The S1 motif domain of the Arabidopsis thaliana rRNA biogenesis protein RRP5 presents a mixed chemical problem. Its strands and loops set hydrophobic side chains among charges of both signs, so an antibody Fv has to cover greasy surface while satisfying the polar groups beside it. All structures and binding outcomes here are computed predictions rather than assay results.

Target: EVHQRVSAVVEIVKEQHLVLSIPEHGYTIGYASVSDYNTQKLPVKQFSTGQSVVASVKAVQNPLTSGRLLLLLD

Starting Fv: VH: EVQLLESGGGVVQPGGSLRLSCAASGFSFSYLNMNWVRQAPGRGLEWVSAIFADGGSTYYADSVKGRFTISRDNSKNTLYLQMNSLRAEDTAVYYCAKLELQGRISGGELDVGYWGQGTLVTVSS VL: DIVMTQSPLSLPVTPGEPASISCRSSQSVKFEGGLDLLDWYLQKPGQSPQLLIYLADDRASGVPDRFSGSGSGTDFTLKISRVEAEDVGVYYCMQTVQFPYTFGQGTRLEIK

Structure prediction before any mutation:
């Protein structure tokens, strides 16, 4: 599950984070930093609500994330 | 179309027990954290307990640890709070609530900020 | 525990005028170093709390745009640009970054 690649939709754009939904997994919400990428690609990219992105699972829901799923942008 | 419906409140003597239930609909309940929050008459909100989707990870406010047990039955979409050794200061309206943003619900809305109507627990001699 | 402190605790407002409520946390409410897990609720008389703002500044569905949230880290503000009679009630900030989740004491908004 960690490292699993998913296709996600941008729900909310924040200064340092994206809130993403994952249609293939019941529209589960995951949280991704806009500056942390799974690959070393150019870090600055403009994101829009409704945009499709590819991400991988950084951490599954656990007490340290207060039950929130963490993702890494691809 | 999301509903959270609490039941099981009532009047009980100090030292007594009650079990609260919260029936959930309109959520993918089995994938979500659920919470109990209480409000004493004329007072503010106090978080009481949370349970993760797997039913194994549970958390409690210090004021209720050892006396209250949160649980869930995902096959019935129901959240429970077993309250033992009740004290006068436990008198409150008890709400079940979805407090974390963890998904979308049917119809496209986000799953955060949903509360039931509450059930009153009165602990009185 | 993260202590959430609201001010003022009582807020009488003339209809049509702006209102501002402060919420300060004893520790940062930032999730993963960036995302503020700070929510605002309104509890109208006789009702359950209703979500107004989540993630510090996002309005919940159906909430009028006269409500706005701002702030970061430990210092947050809810603003109502033009108070209406239906805005009467108690406003709470809440953090969900760590257990126990904690609320501010509440700010009672009244029409004077």
């Amino acid at each position: 599950e960690v490292h699993q690649r998913v296709s996600a939709v941008v729900e909310i754009v924040k200064e340092q984070h994206l809130v993403l939904s994952i249609p293939e997994h019941g529209y589960t919400i995951g949280y991704a930093s806009v500056s942390d990428y799974n690959t070393q690609k150019l870090p600055v990219k403009q994101f829009s609500t409704g945009q499709s992105v590819v991400a991988s699972v950084k951490a599954v829901q656990n007490p340290l994330t207060s039950g929130r799923l963490l993702l890494l942008l691809d | 179309e999301v509903q959270l419906l609490e039941s099981g409140g009532g009047v009980v003597q100090p030292g007594g027990s009650l079990r609260l239930s919260c029936a959930a609909s309109g959520f993918s309940f089995s994938y979500l954290n659920m919470n109990w929050v209480r409000q004493a008459p004329g007072r503010g909100l106090e978080w009481v307990s949370a349970i993760f989707a797997d039913g194994g990870s549970t958390y409690y406010a210090d004021s209720v640890k050892g006396r209250f047990t949160i649980s869930r039955d995902n096959s019935k979409n129901t959240l429970y709070l077993q309250m033992n050794s009740l004290r006068a200061e436990d008198t409150a309206v008890y709400y079940c609530a979805k407090l974390e943003l963890q998904g979308r619900i049917s119809g496209g809305e986000l799953d955060v900020g949903y509360w039931g109507q509450g059930t009153l627990v009165t602990v009185s001699s | 525990d993260i202590v959430m402190t609201q001010s003022p605790l009582s807020l009488p407002v003339t209809p049509g005028e702006p209102a501002s409520i402060s919420c300060r946390s004893s520790q940062s409410v930032k999730f993963e170093g960036g995302l503020d897990l700070l929510d605002w609720y309104l509890q109208k008389p006789g009702q359950s709390p209703q979500l107004l703002i989540y993630l510090a500044d996002d309005r919940a569905s159906g909430v009028p745009d006269r409500f706005s949230g701002s702030g970061s880290g430990t210092d947050f503000t809810l603003k109502i640009s033009r108070v209406e009679a239906e805005d009467v009630g108690v406003y709470y900030c809440m953090q969900t970054v760590q257990f126990p989740y904690t609320f501010g004491q509440g700010t009672r908004l009244e029409i004077k």

HC and LC mark the antibody's heavy and light chains, each numbered sequentially rather than by an antibody scheme. The baseline is the best design so far, and each mutant is made from it.

## LC G34F

Judged against the baseline, LC G34F is predicted to bind far more weakly. This CDR-L1 glycine only grazes target Gln16 and His17, and with phenylalanine the complex cannot be modelled with confidence. The loop may need glycine's small size or backbone freedom.

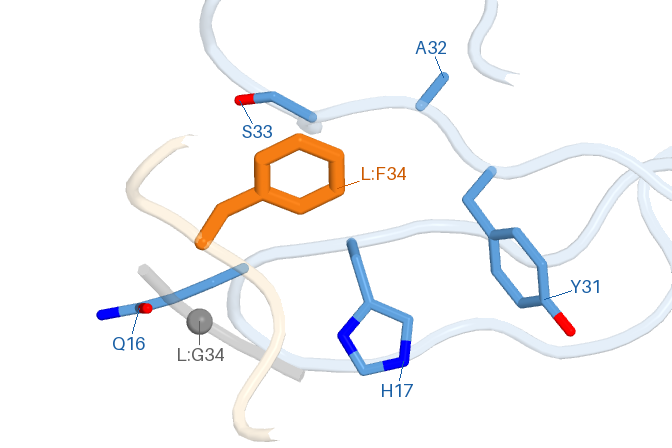
LC G34F with target Gln16, His17, Tyr31, Ala32 and Ser33, showing the old side chain in gray, the new in orange and the target's residues in blue. Throughout, dashed lines are the polar contacts of just the one model drawn; the discussion ignores those that don't recur across predictions.

## HC L101F

The HC L101F mutant is predicted to bind less tightly than the baseline. In CDR-H3, leucine rests against target Ile29 and makes a backbone hydrogen bond to target Tyr31. Phenylalanine keeps both and also reaches target Ile12 and Val19. Although contacts appear elsewhere too, HC Gln102 loses its hydrogen bond to target Gly67, suggesting that the ring disturbs the loop's fit.

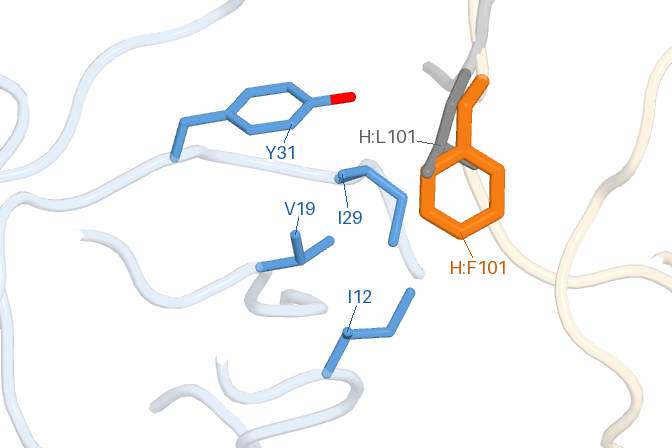
HC L101F with target Ile12, Val19, Ile29 and Tyr31.

## HC N33S

Were the binder to take on HC N33S, the expected result would be essentially unchanged binding. The CDR-H1 asparagine brushes target Ser66 and Gly67, while the shorter serine makes no lasting contact. That light touch apparently contributes little.

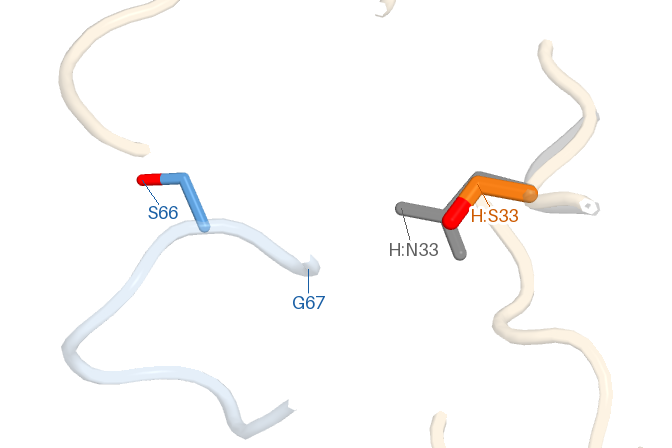
HC N33S with target Ser66 and Gly67.

## LC Y54P

Predicted binding after LC Y54P is worse than the baseline's. This framework tyrosine lies against target Ile12, a contact proline loses. Despite some gains elsewhere, CDR-H3 also gives up its backbone hydrogen bonds to target Ile29 and Tyr31 and its packing against target Arg68. The tyrosine may help support that loop, or proline may distort the framework.

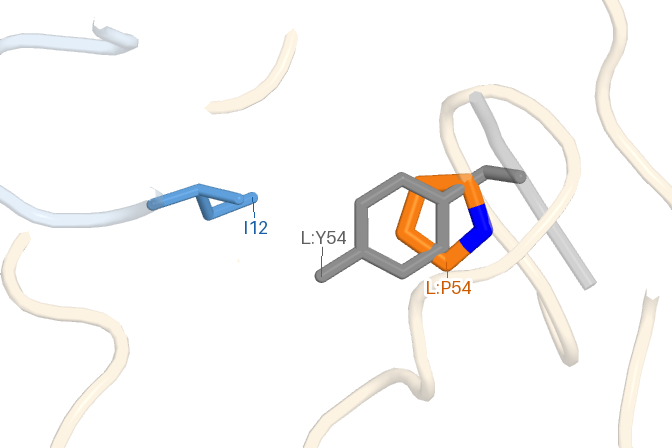
LC Y54P with target Ile12.

## HC R104K

Against the baseline, HC R104K confers improved predicted binding, and it is carried forward. Arginine and lysine at this CDR-H3 position both lie along target Glu11 and Tyr27, form a salt bridge with Glu11 and pair backbone to backbone with Tyr27. A positive charge suits the acidic partner, but the matching contacts do not explain lysine's advantage.

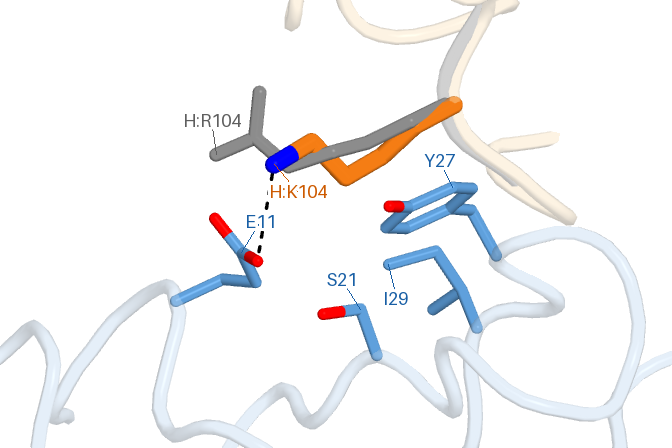
HC R104K with target Glu11, Ser21, Tyr27 and Ile29.

## HC F52I

The HC F52I mutant binds more tightly than the baseline in the model, and the substitution joins HC R104K in the new baseline. The CDR-H2 phenylalanine spreads over target Asn62, Pro63, Ser66 and Gly67, whereas isoleucine keeps only Pro63. Meanwhile HC Ala53 comes to meet target Gln61, and LC Phe99 meets target Ser66. The smaller side chain plausibly lets this target loop settle against its other neighbors.

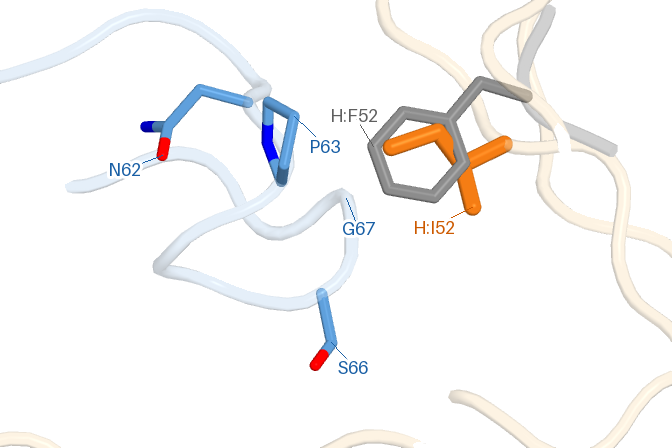
HC F52I with target Asn62, Pro63, Ser66 and Gly67.

## LC V97T

With LC V97T, no real change in binding would be expected. Valine and the similarly shaped threonine both just skim target Ser66 from CDR-L3, so the added hydroxyl seems to find nothing useful to do.

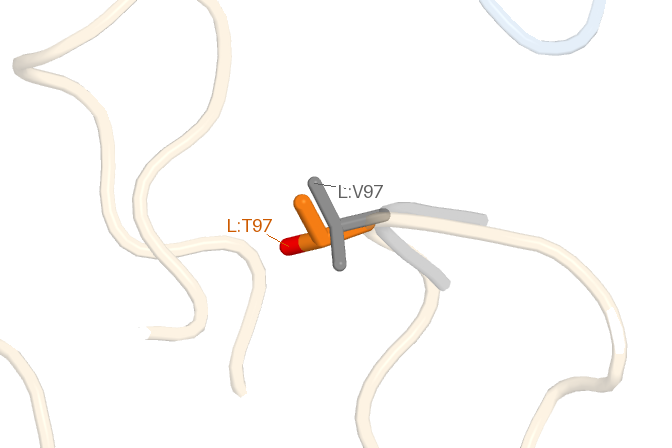
LC V97T, with no target residue near enough to be drawn.

## LC G34Y

Computed binding after LC G34Y falls far below the baseline's. Where glycine grazes target Gln16 and His17, tyrosine presses against target His17, Ala32 and Ser33. Both aromatics tried here fare badly, which suggests that added contact cannot repay crowding or straining CDR-L1.

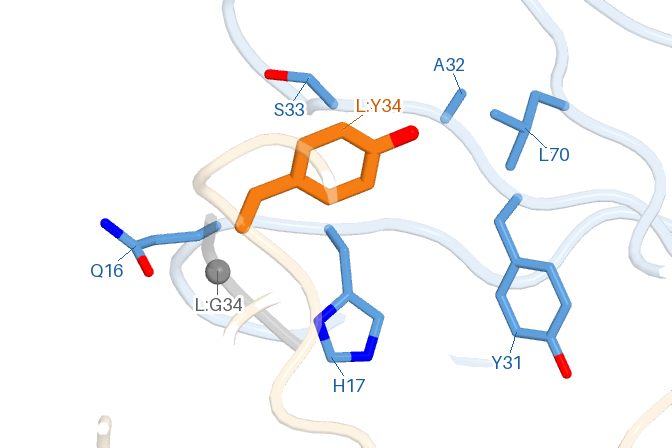
LC G34Y with target Gln16, His17, Tyr31, Ala32, Ser33 and Leu70.

## HC D54S

Relative to the baseline, HC D54S diminishes predicted binding. The CDR-H2 aspartate sits against target Asn62 and Pro63, while serine holds no stable contact. HC Ile52 shifts from target Pro63 to Gly67, and HC Ala53 leaves target Gln61. Aspartate forms no salt bridge with the target, so its role may be to keep the two loops aligned.

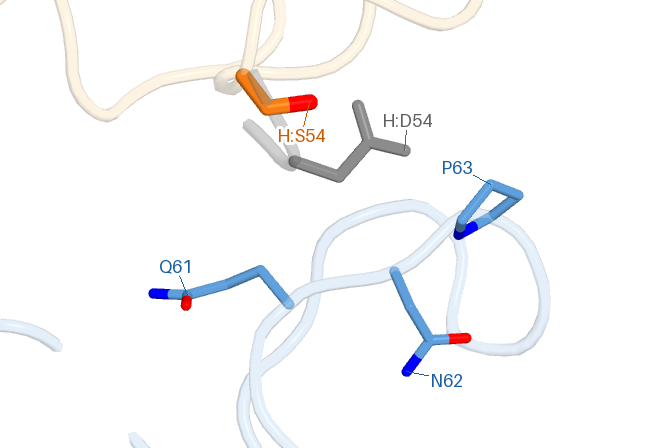
HC D54S with target Gln61, Asn62 and Pro63.

## HC G103L

The HC G103L mutant is predicted to bind about as tightly as the baseline, which is retained. This CDR-H3 glycine lightly touches target Tyr27, Thr28 and Ile29. Leucine adds only a glancing contact with target Gly26, and HC Ile52 loses target Pro63. There appears to be room here, but little to grip.

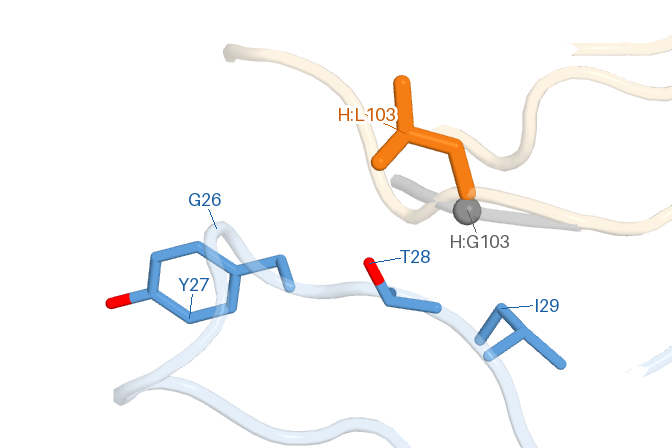
HC G103L with target Gly26, Tyr27, Thr28 and Ile29.

## HC S57I

Were the binder to adopt HC S57I, the predicted result would be a large loss of binding. The CDR-H2 serine scarcely reaches target Pro63. Isoleucine makes firm contact with it, but HC Ala53 parts from target Gln61. The branched side chain may wedge the loops apart, though the contacts hardly account for so large a loss.

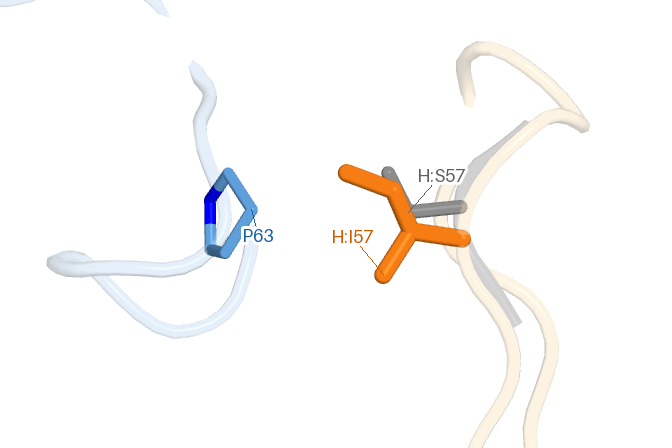
HC S57I with target Pro63.

## LC G33F

Modelled binding after LC G33F is far worse than the baseline's. Glycine makes only faint contact with target Gln16. Phenylalanine lies against target Tyr31, Ala32 and Ser33, while LC Phe31 loses its own contact with Tyr31. The new ring seems to compete with an existing one, and losing glycine may also reshape CDR-L1.

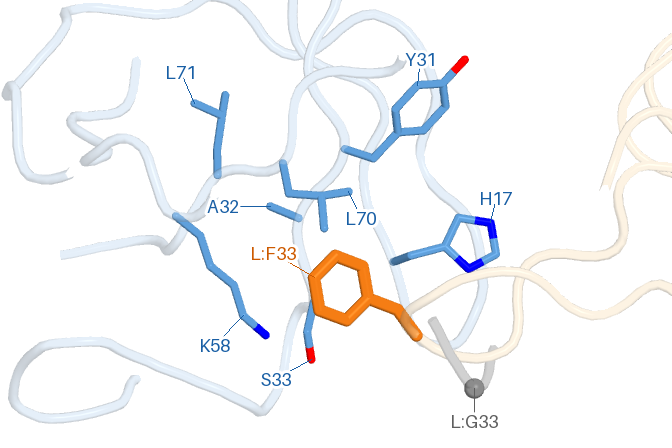
LC G33F with target His17, Tyr31, Ala32, Ser33 and Leu70.

## HC Q102G

Judged against the baseline, HC Q102G sharply reduces predicted binding. Glycine preserves the backbone pairing with target Ile29 but loses glutamine's hydrogen bond to the backbone of target Gly67. Glutamine thus links a target strand to a target loop, and removing its side chain probably loosens CDR-H3 as well.

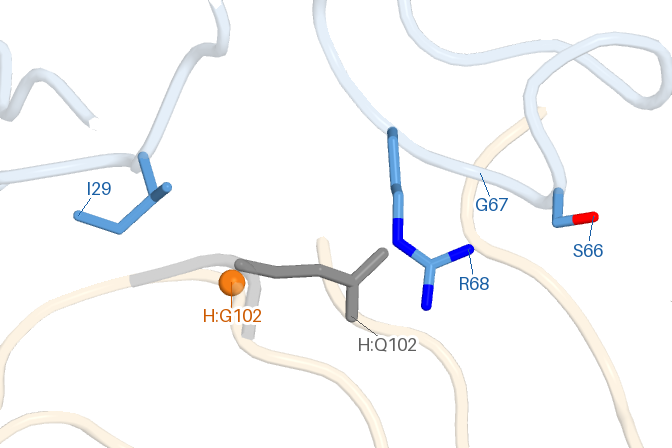
HC Q102G with target Ile29, Ser66, Gly67 and Arg68.

## LC L55M

The LC L55M mutant is computed to bind about as well as the baseline and is not kept. Both residues make a backbone hydrogen bond from CDR-L2 to target Lys14. Methionine adds packing against target Ile12, Lys14 and Val19, but its flexibility may offset that gain.

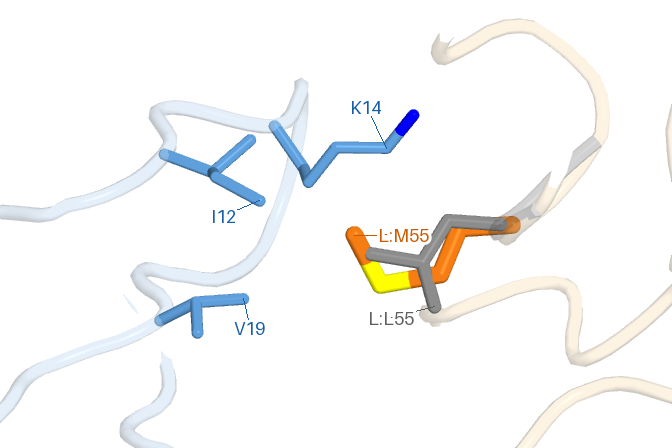
LC L55M with target Ile12, Lys14 and Val19.

## LC F31K

Introducing LC F31K would be expected to weaken binding greatly. The CDR-L1 phenylalanine nestles among target Tyr31, Thr65, Arg68 and Leu70, and with lysine no reliable binding arrangement emerges. The likely causes are the loss of a flat hydrophobic surface and a positive charge placed near Arg68.

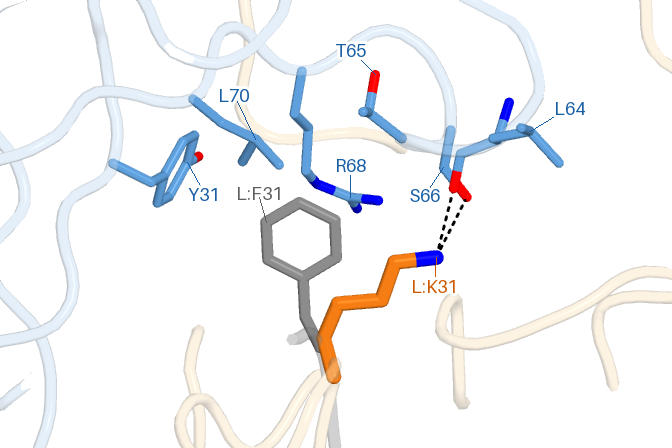
LC F31K with target Tyr31, Thr65, Arg68 and Leu70.

## What the target asks of a binder

The best design carries HC R104K and HC F52I. It is predicted to bind far better than the starting Fv, with a confidently modelled interface.

Final Fv: VH: EVQLLESGGGVVQPGGSLRLSCAASGFSFSYLNMNWVRQAPGRGLEWVSAIIADGGSTYYADSVKGRFTISRDNSKNTLYLQMNSLRAEDTAVYYCAKLELQGKISGGELDVGYWGQGTLVTVSS VL: DIVMTQSPLSLPVTPGEPASISCRSSQSVKFEGGLDLLDWYLQKPGQSPQLLIYLADDRASGVPDRFSGSGSGTDFTLKISRVEAEDVGVYYCMQTVQFPYTFGQGTRLEIK

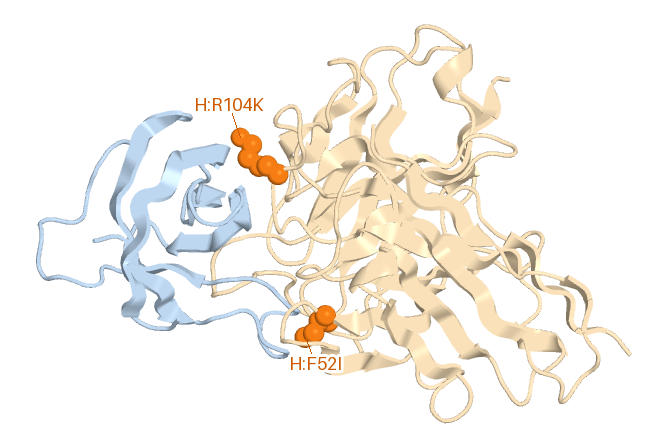
The whole final complex, with the target pale blue, the binder pale orange and the side chains changed from the start as orange spheres.

The predictions favor a CDR-H3 that hydrogen-bonds along target Tyr27, Ile29 and Tyr31, with leucine over phenylalanine at HC 101, glutamine at HC 102 to reach target Gly67, and lysine at HC 104 facing target Glu11. Around target Pro63, they favor compact isoleucine at HC 52, aspartate at HC 54 and a small serine at HC 57.

On the light chain, the predictions favor aromatic LC Phe31 beside target Tyr31 and Leu70, and LC Tyr54 against target Ile12. The modelled salt bridges from LC Asp57 and Asp58 to target Lys14, and the hydrogen bonds from LC Thr96 to target Arg68, also line the interface, though no mutant tests them.

HC 33, HC 103, LC 55 and LC 97 tolerate the substitutions tried without predicted benefit. The changes to avoid are aromatics in place of LC Gly33 or Gly34, a positive charge at LC 31, proline at LC 54, loss of the HC Gln102 side chain, and bulk that gains contact by displacing its neighbors.